Engineer: The target is a PPOX class F420-dependent oxidoreductase from Chloroflexota, with this sequence: MTLKQFEKQQYLNIETFRKNGQGVKTPVWFVQDGETLHVWTQAGSGKAKRIRNNSKVRVTPSTASGEPTGEWLDAQASTDESPASIKHVETLMKRKYKTMFYIFGMLGRLRGGAKYTDIKIKL

The starting design is a 63-residue minibinder: SKEEKKIAKLIELTTRLAEVADLYVASLAKKAKGGDDETDDDIEDYAEKMILLILEIVEKANQ

A model of the two together, with the target as the first chain:
């Protein structure tokens, strides 16, 4: 099953597309919940904006450096900034990444602010 | 050896961090010259990527 290659993985690389069709590959933390992969990121990030413009994405499990460790798969992604969705993905991220999630959030706040989004990825 | 594998991984991660930092700085320079929405988007993506790499380097260094 295509979702199986994301089990026990720390990173995925997500390819999102510019308006001109150029792909942009960004390695990210993610959490699997059922058939959905979730990413927590700032709502103003490039990947979030590109998904709002074009819901087609490609994903693969990867190293932190972005090297694929599986096959690239076509998927659909959407953003959800509702408080319920954000609380849900944050709960999952805290469970998976523990202390590192809190540090990640703190550094992101120092960079640009505190407005976040859930990115839901369906294969 | 374990130590050699750890050092190789740290070299890989720090090399990747330097590459992303170069892209980040190039995007900042482009923004100073009147960049566009894609420039701002790239800056934010690179900053997040650098944070992820830094955290991975710290975690690996402590193993």

How does it sit on the target?

Analyst: The structures and binding effects here are all inferred by computation, and none is measured. The binder lies mainly along its second helix. Toward one end, its acidic E38, D41, D42, E44, D45 and E48 face the target's basic R18, K47, K49, R50 and R111. Further along, binder I51, L52, L53 and L55 cover a largely nonpolar surface that includes target V28, W29, A64 and F104. From the first helix, binder E12 and R16 reach a target loop at S65.

Engineer: The first step is E56A. Binder E56 hydrogen-bonds to target Y11 and rests against Y11 and A64. What happens?

Analyst: Predicted affinity increases, so this becomes the parent, the design that further swaps build on and are compared with. Alanine hardly reaches either residue, while binder L52 shifts its contacts from target W29 and F104 to Y11 and A64. Holding a charge beside this nonpolar patch may cost more than the hydrogen bond returns.

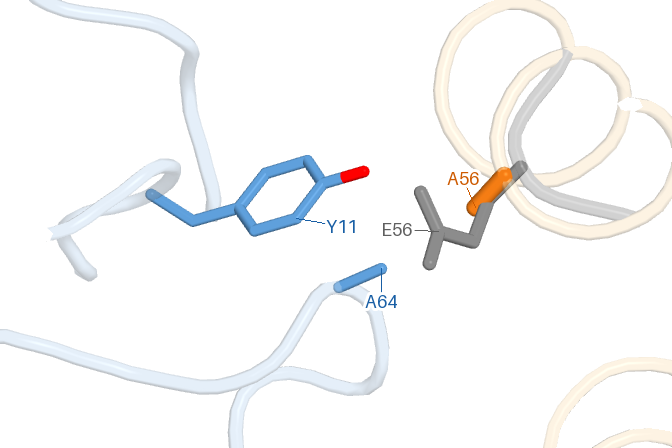
E56A beside target Y11 and A64, with the old side chain in gray, the new one in orange and target residues in blue. Here and below, any dashes link polar atoms that lie close in one sampled model; the text follows the consensus of the predictions, so the two can differ.

Engineer: What about D45W? Binder D45 sits against target T26 and G46, hydrogen-bonds to the backbone of G46 and K47, and forms salt bridges with K47 and R50.

Analyst: It is a far poorer predicted binder, and the parent stays. No reliable pose emerges, so its contacts are unknown. Tryptophan is probably too bulky here, and it lacks the carboxylate that suits backbone NH groups and positive neighbors.

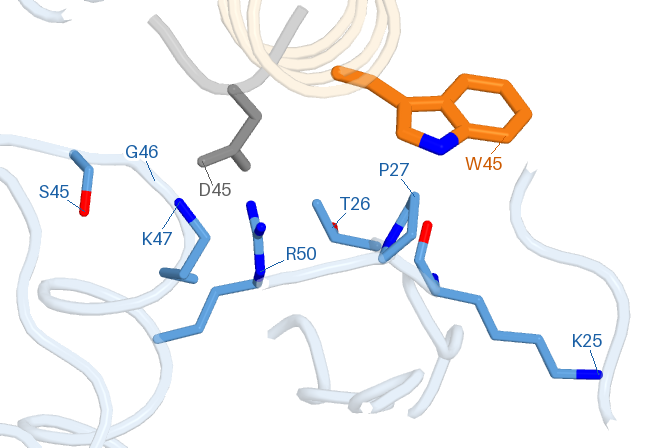
D45W with target T26, G46, K47 and R50.

Engineer: D42E lengthens a binder side chain that forms a salt bridge with target R18. How does it fare?

Analyst: It comes out far behind in the prediction. The salt bridge survives, and binder E12 loses its packing against target S65, which hardly explains so large a drop. The extra methylene may make the pairing awkward.

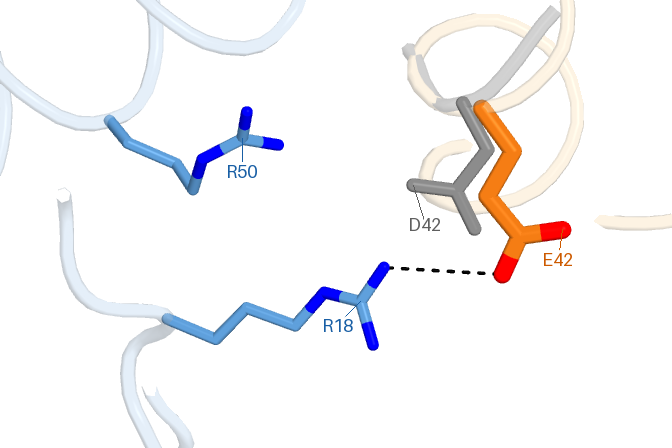
D42E with target R18 and R50.

Engineer: And K49M? The binder's own K49 lies against target P27.

Analyst: The modelled interaction gets much stronger, and K49M joins E56A in the parent. Methionine contacts both T26 and P27 on the target strand. Elsewhere, binder E12 gains a hydrogen bond to target T63, and binder E38 and E44 settle against target R18 and S45, respectively. Removing a positive charge near a basic surface is a plausible reason, possibly helped by the added packing.

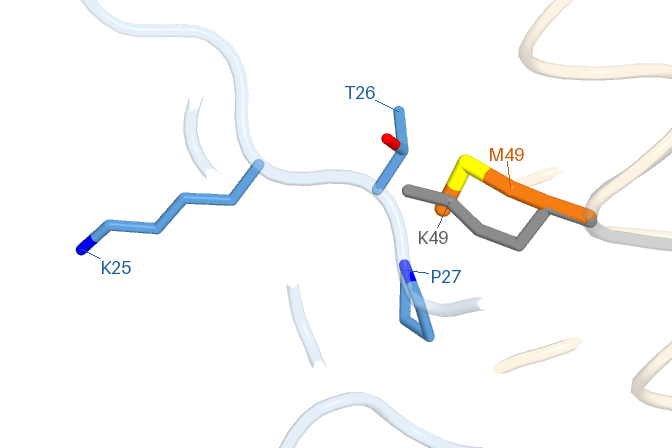
K49M with target K25, T26 and P27.

Engineer: In this parent, binder E59 hydrogen-bonds to target Q10. What does E59Q do?

Analyst: Predicted affinity is about the same, so the swap is not kept. Glutamine retains the hydrogen bond, which apparently needs no charge. Farther away, binder E38 loses a salt bridge with target R18.

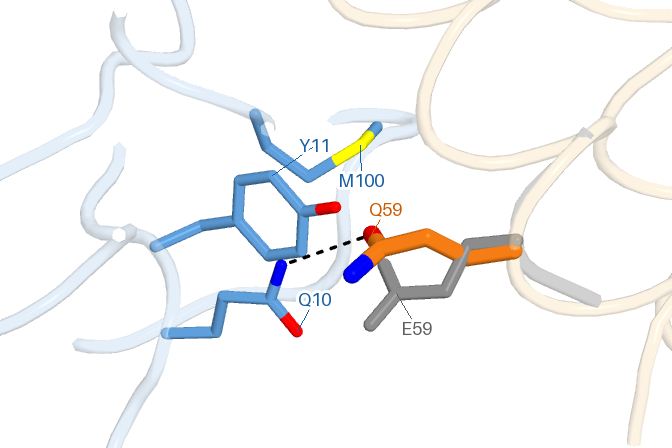
E59Q with target Q10, Y11 and M100.

Engineer: Binder L52 nestles among target Y11, V28 and A64. How about L52V?

Analyst: It comes out level in the prediction, and leucine stays. Valine keeps target Y11 and trades V28 and A64 for F104. A few contacts elsewhere drop out, including the hydrogen bond from binder E48 to the backbone of target Q42. The patch seems to accept a smaller nonpolar side chain.

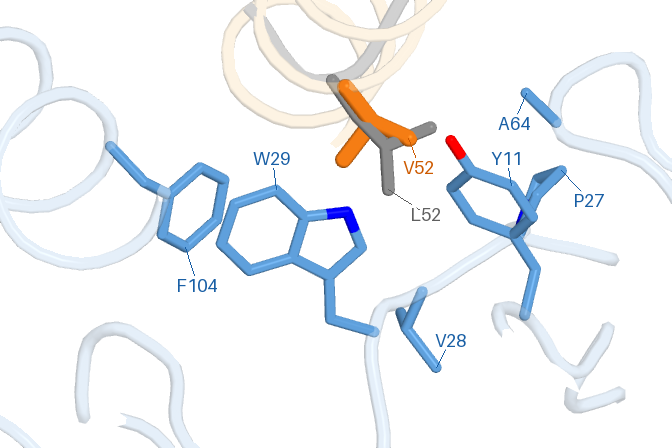
L52V with target Y11, V28, A64 and F104.

Engineer: D45K puts lysine in place of the aspartate that engages the target's G46 and K47 backbone and the charges of K47 and R50. What follows?

Analyst: A large predicted loss. Lysine keeps only the contact with target T26. Binder D41 picks up salt bridges with target R18 and R50, but binder E12 lets go of its loop. A positive charge is probably repelled here, and lysine cannot accept the backbone hydrogen bonds.

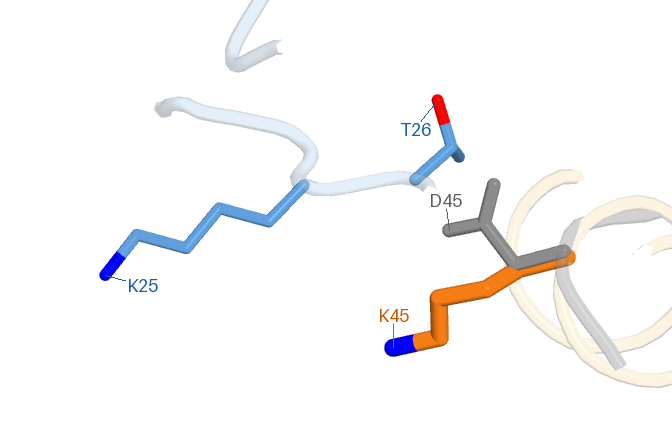
D45K with target K25 and T26, the old binder overlaid on the new pose.

Engineer: What about L52I, changing the branching of the leucine that meets target Y11, V28 and A64?

Analyst: The modelled interaction is essentially unchanged, and the parent stands. Isoleucine touches target Y11, V28 and F104. Together with valine, it suggests that the exact aliphatic shape matters little here.

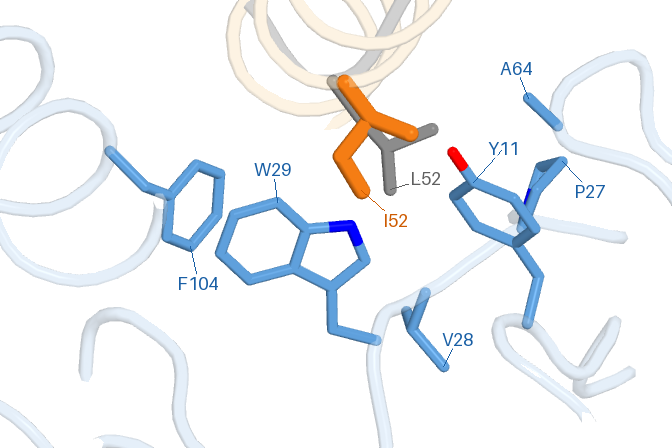
L52I with target Y11, V28, A64 and F104.

Engineer: On the first helix, binder E12 hydrogen-bonds to target T63 and S65 and leans on S65. How does E12S compare?

Analyst: There is no appreciable predicted gain or loss, so E12 remains. Serine only grazes target S65. The glutamate's hydrogen bonds may be worth little because water can readily replace them.

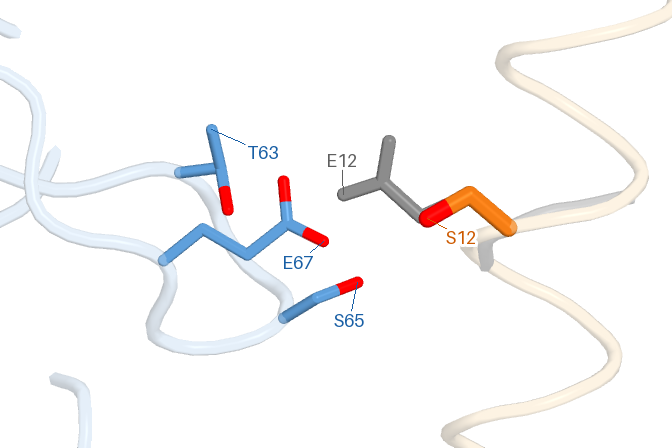
E12S with target T63, S65 and E67.

Engineer: Binder E44 rests on target S45 and forms a salt bridge with R111. And E44S?

Analyst: It roughly ties with the parent in the prediction and is set aside. Serine makes only glancing contact with target G44, S45, G46 and R111, and binder E12 loses its bond to target T63. This salt bridge appears dispensable.

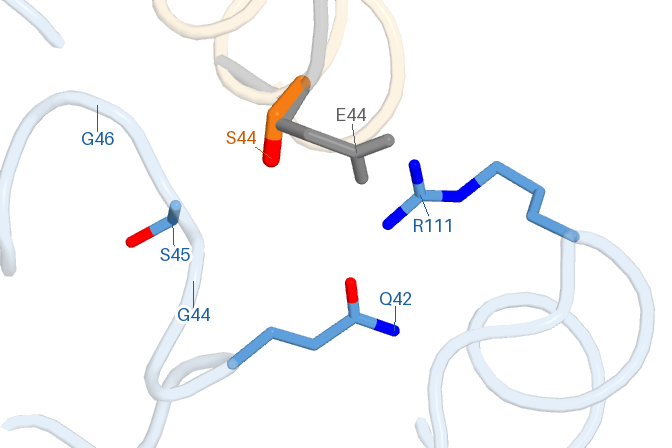
E44S with target G44, S45, G46 and R111.

Engineer: E12D keeps the charge but shortens the side chain that bonds to target T63 and S65. Does that matter?

Analyst: Predicted affinity holds steady, and the parent is retained. Aspartate hydrogen-bonds to target S65 alone, which suggests that reaching T63 adds little.

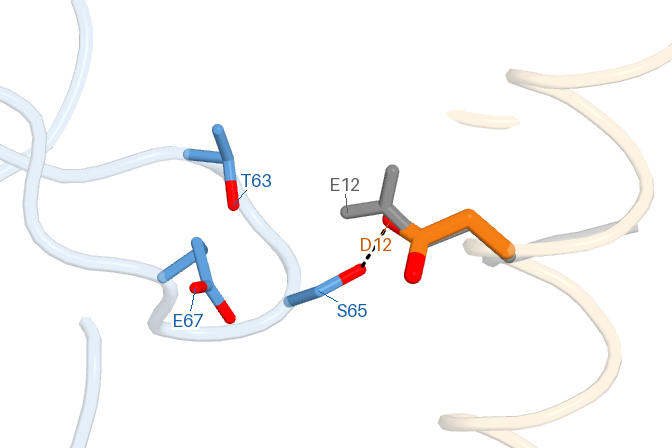
E12D with target T63, S65 and E67.

Engineer: The next step is L53N. Binder L53 lies against target A64. What is the result?

Analyst: Predicted affinity decreases sharply. Asparagine still touches target A64 and even hydrogen-bonds to its backbone, while binder E12 loses its contacts with target T63 and S65. Since E12S gives up most of those contacts harmlessly, the likelier cause is replacing a nonpolar side chain with an amide that must shed water. An added hydrogen bond need not repay that cost.

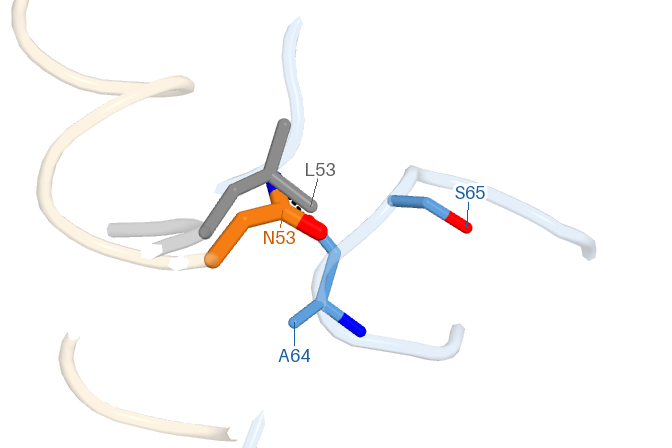
L53N with target A64 and S65.

Engineer: Binder E38 lies along target R18 and pairs with its charge. What does E38D change?

Analyst: It is an equally good predicted binder, near enough, and is not carried forward. Aspartate preserves both the packing and the salt bridge with target R18. Either acid seems to fit here, unlike at binder position 42, which faces the same arginine.

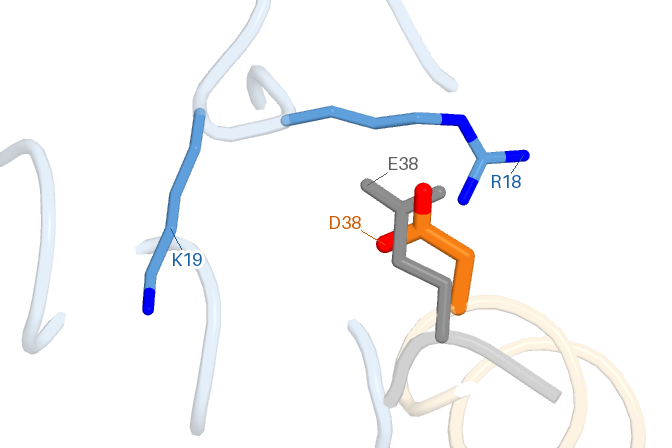
E38D with target R18 and K19.

Engineer: D45W comes up again, now in the parent carrying M49. The aspartate still contacts target T26, G46, K47 and R50. How does it go?

Analyst: The modelled interaction gets much weaker, again without a trustworthy pose. As with lysine, the likely trouble is losing a small acid matched to both the backbone and the charges of this site.

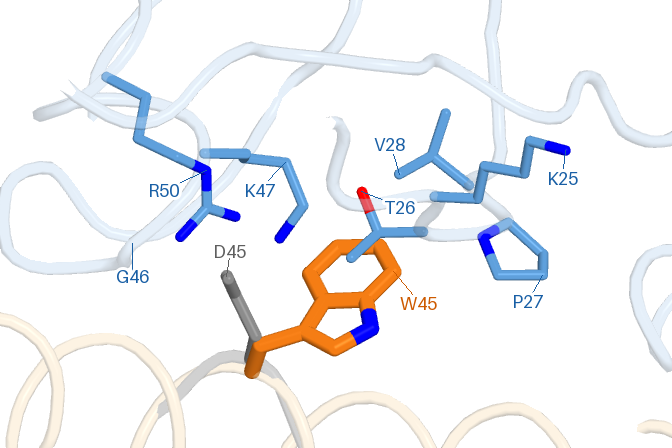
D45W with target T26, G46, K47 and R50, the variant overlaid on the earlier design's pose.

Engineer: Binder R16 touches target S65. What about R16K?

Analyst: The prediction hardly moves, and arginine stays. Lysine makes the same contact with target S65, so the guanidinium group seems unnecessary.

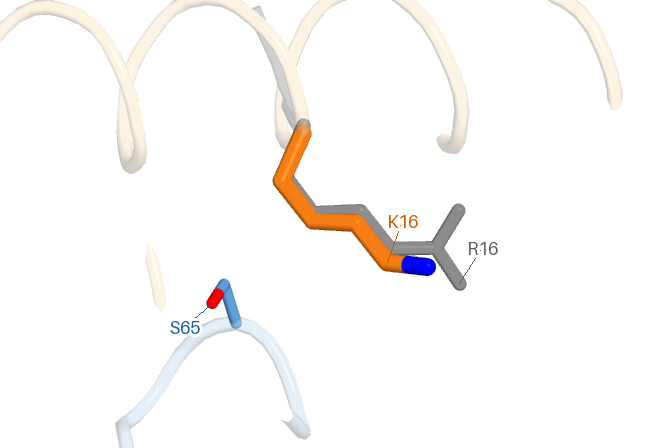
R16K with target S65.

Engineer: A47W puts a large ring where binder A47 meets target R111. What does it do?

Analyst: It comes out neither ahead nor behind in the prediction, so alanine remains. Tryptophan lies against target L110 and R111 and hydrogen-bonds to the backbone of L107. Binder Y24 also reaches target R111, but binder K31 now has its positive charge close to that arginine. The extra contacts may be offset by repulsion, or may simply be worth little.

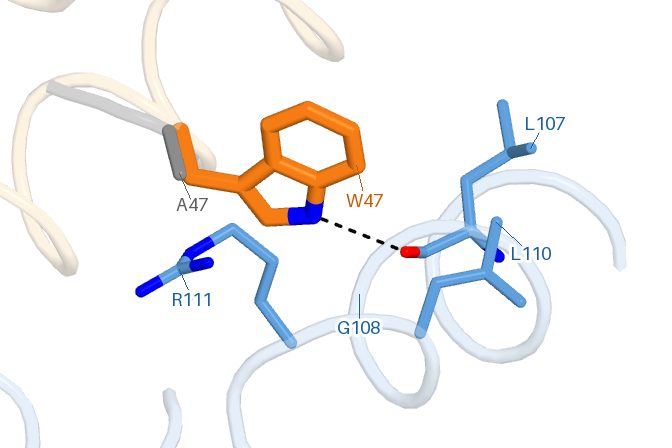
A47W with target L107, L110 and R111.

Engineer: And E12T, replacing the glutamate that hydrogen-bonds to target T63 and S65?

Analyst: Predicted affinity stays about where it is, and the swap is left out. Threonine just brushes target S65. Like serine and aspartate, it points to a permissive position.

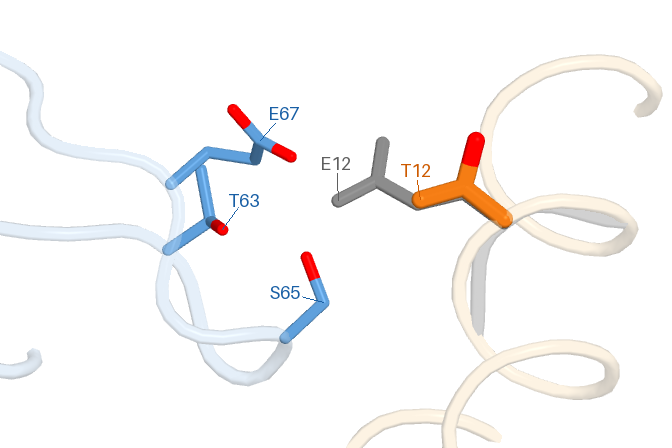
E12T with target T63, S65 and E67.

Engineer: Binder M49 covers target T26 and P27. How does M49Q fare?

Analyst: It is a comparable predicted binder, and the parent keeps methionine. Glutamine contacts only target P27, as the starting lysine does. That suggests the predicted gain from K49M owes more to removing the positive charge than to packing on target T26.

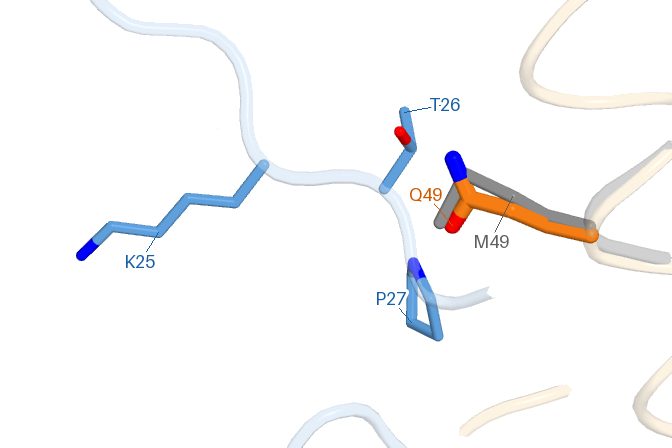
M49Q with target K25, T26 and P27.

Engineer: Binder E48 hydrogen-bonds to target T41 and the backbone of Q42, and forms a salt bridge with K47. What happens with E48R?

Analyst: The predicted loss is large, and E48 stays. Arginine still hydrogen-bonds to target T41 and lies against T41 and F104, but it puts a positive charge beside K47. Binder D45 also loses its bond to the backbone of target G46. Turning attraction into repulsion probably does most of the damage.

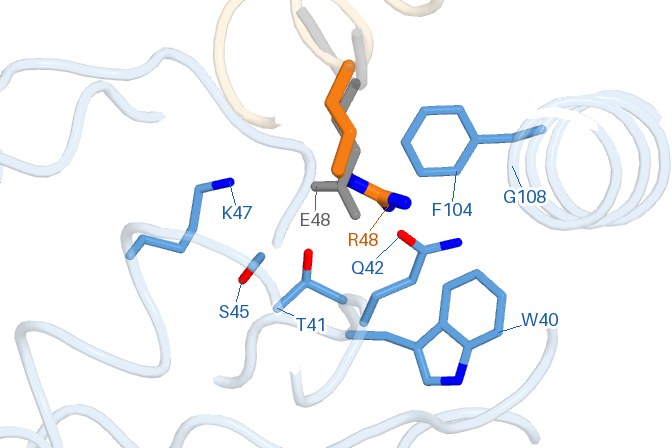
E48R with target T41, Q42, K47 and F104.

Engineer: Which design is best overall?

Analyst: The one carrying E56A and K49M. It is a far better predicted binder than the start, and its interface is modelled with confidence. Its sequence is: SKEEKKIAKLIELTTRLAEVADLYVASLAKKAKGGDDETDDDIEDYAEMMILLILAIVEKANQ

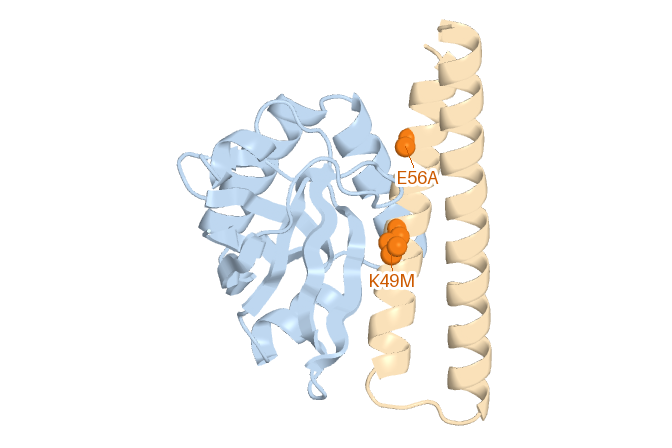
The final complex, with the target in pale blue, the binder in pale orange and the side chains changed by E56A and K49M as orange spheres.

Engineer: So what does this target want from a binder?

Analyst: The predictions favor a helix that presents acids to the target's basic patch and nonpolar side chains to the surface beside it. The key acids are binder D45, at the backbone of target G46 and K47 and near R50, binder E48, by target T41 and K47, and binder D42, facing target R18. At binder position 49 they favor a neutral side chain, either methionine or glutamine.

In the binder's nonpolar stretch, they favor leucine at 53 against target A64, alanine over glutamate at 56, and any of leucine, isoleucine or valine at 52. Binder I51 and L55 cover target F104 and its neighbors, though no swap tests them. Binder positions 12, 16, 38, 44, 47 and 59 tolerate the single swaps tried, with no predicted gain.

The predictions argue against positive charge at binder positions 45, 48 and 49, a bulky ring at 45, a longer acid at 42 and a polar amide at 53, even when the replacement keeps a salt bridge or adds a hydrogen bond.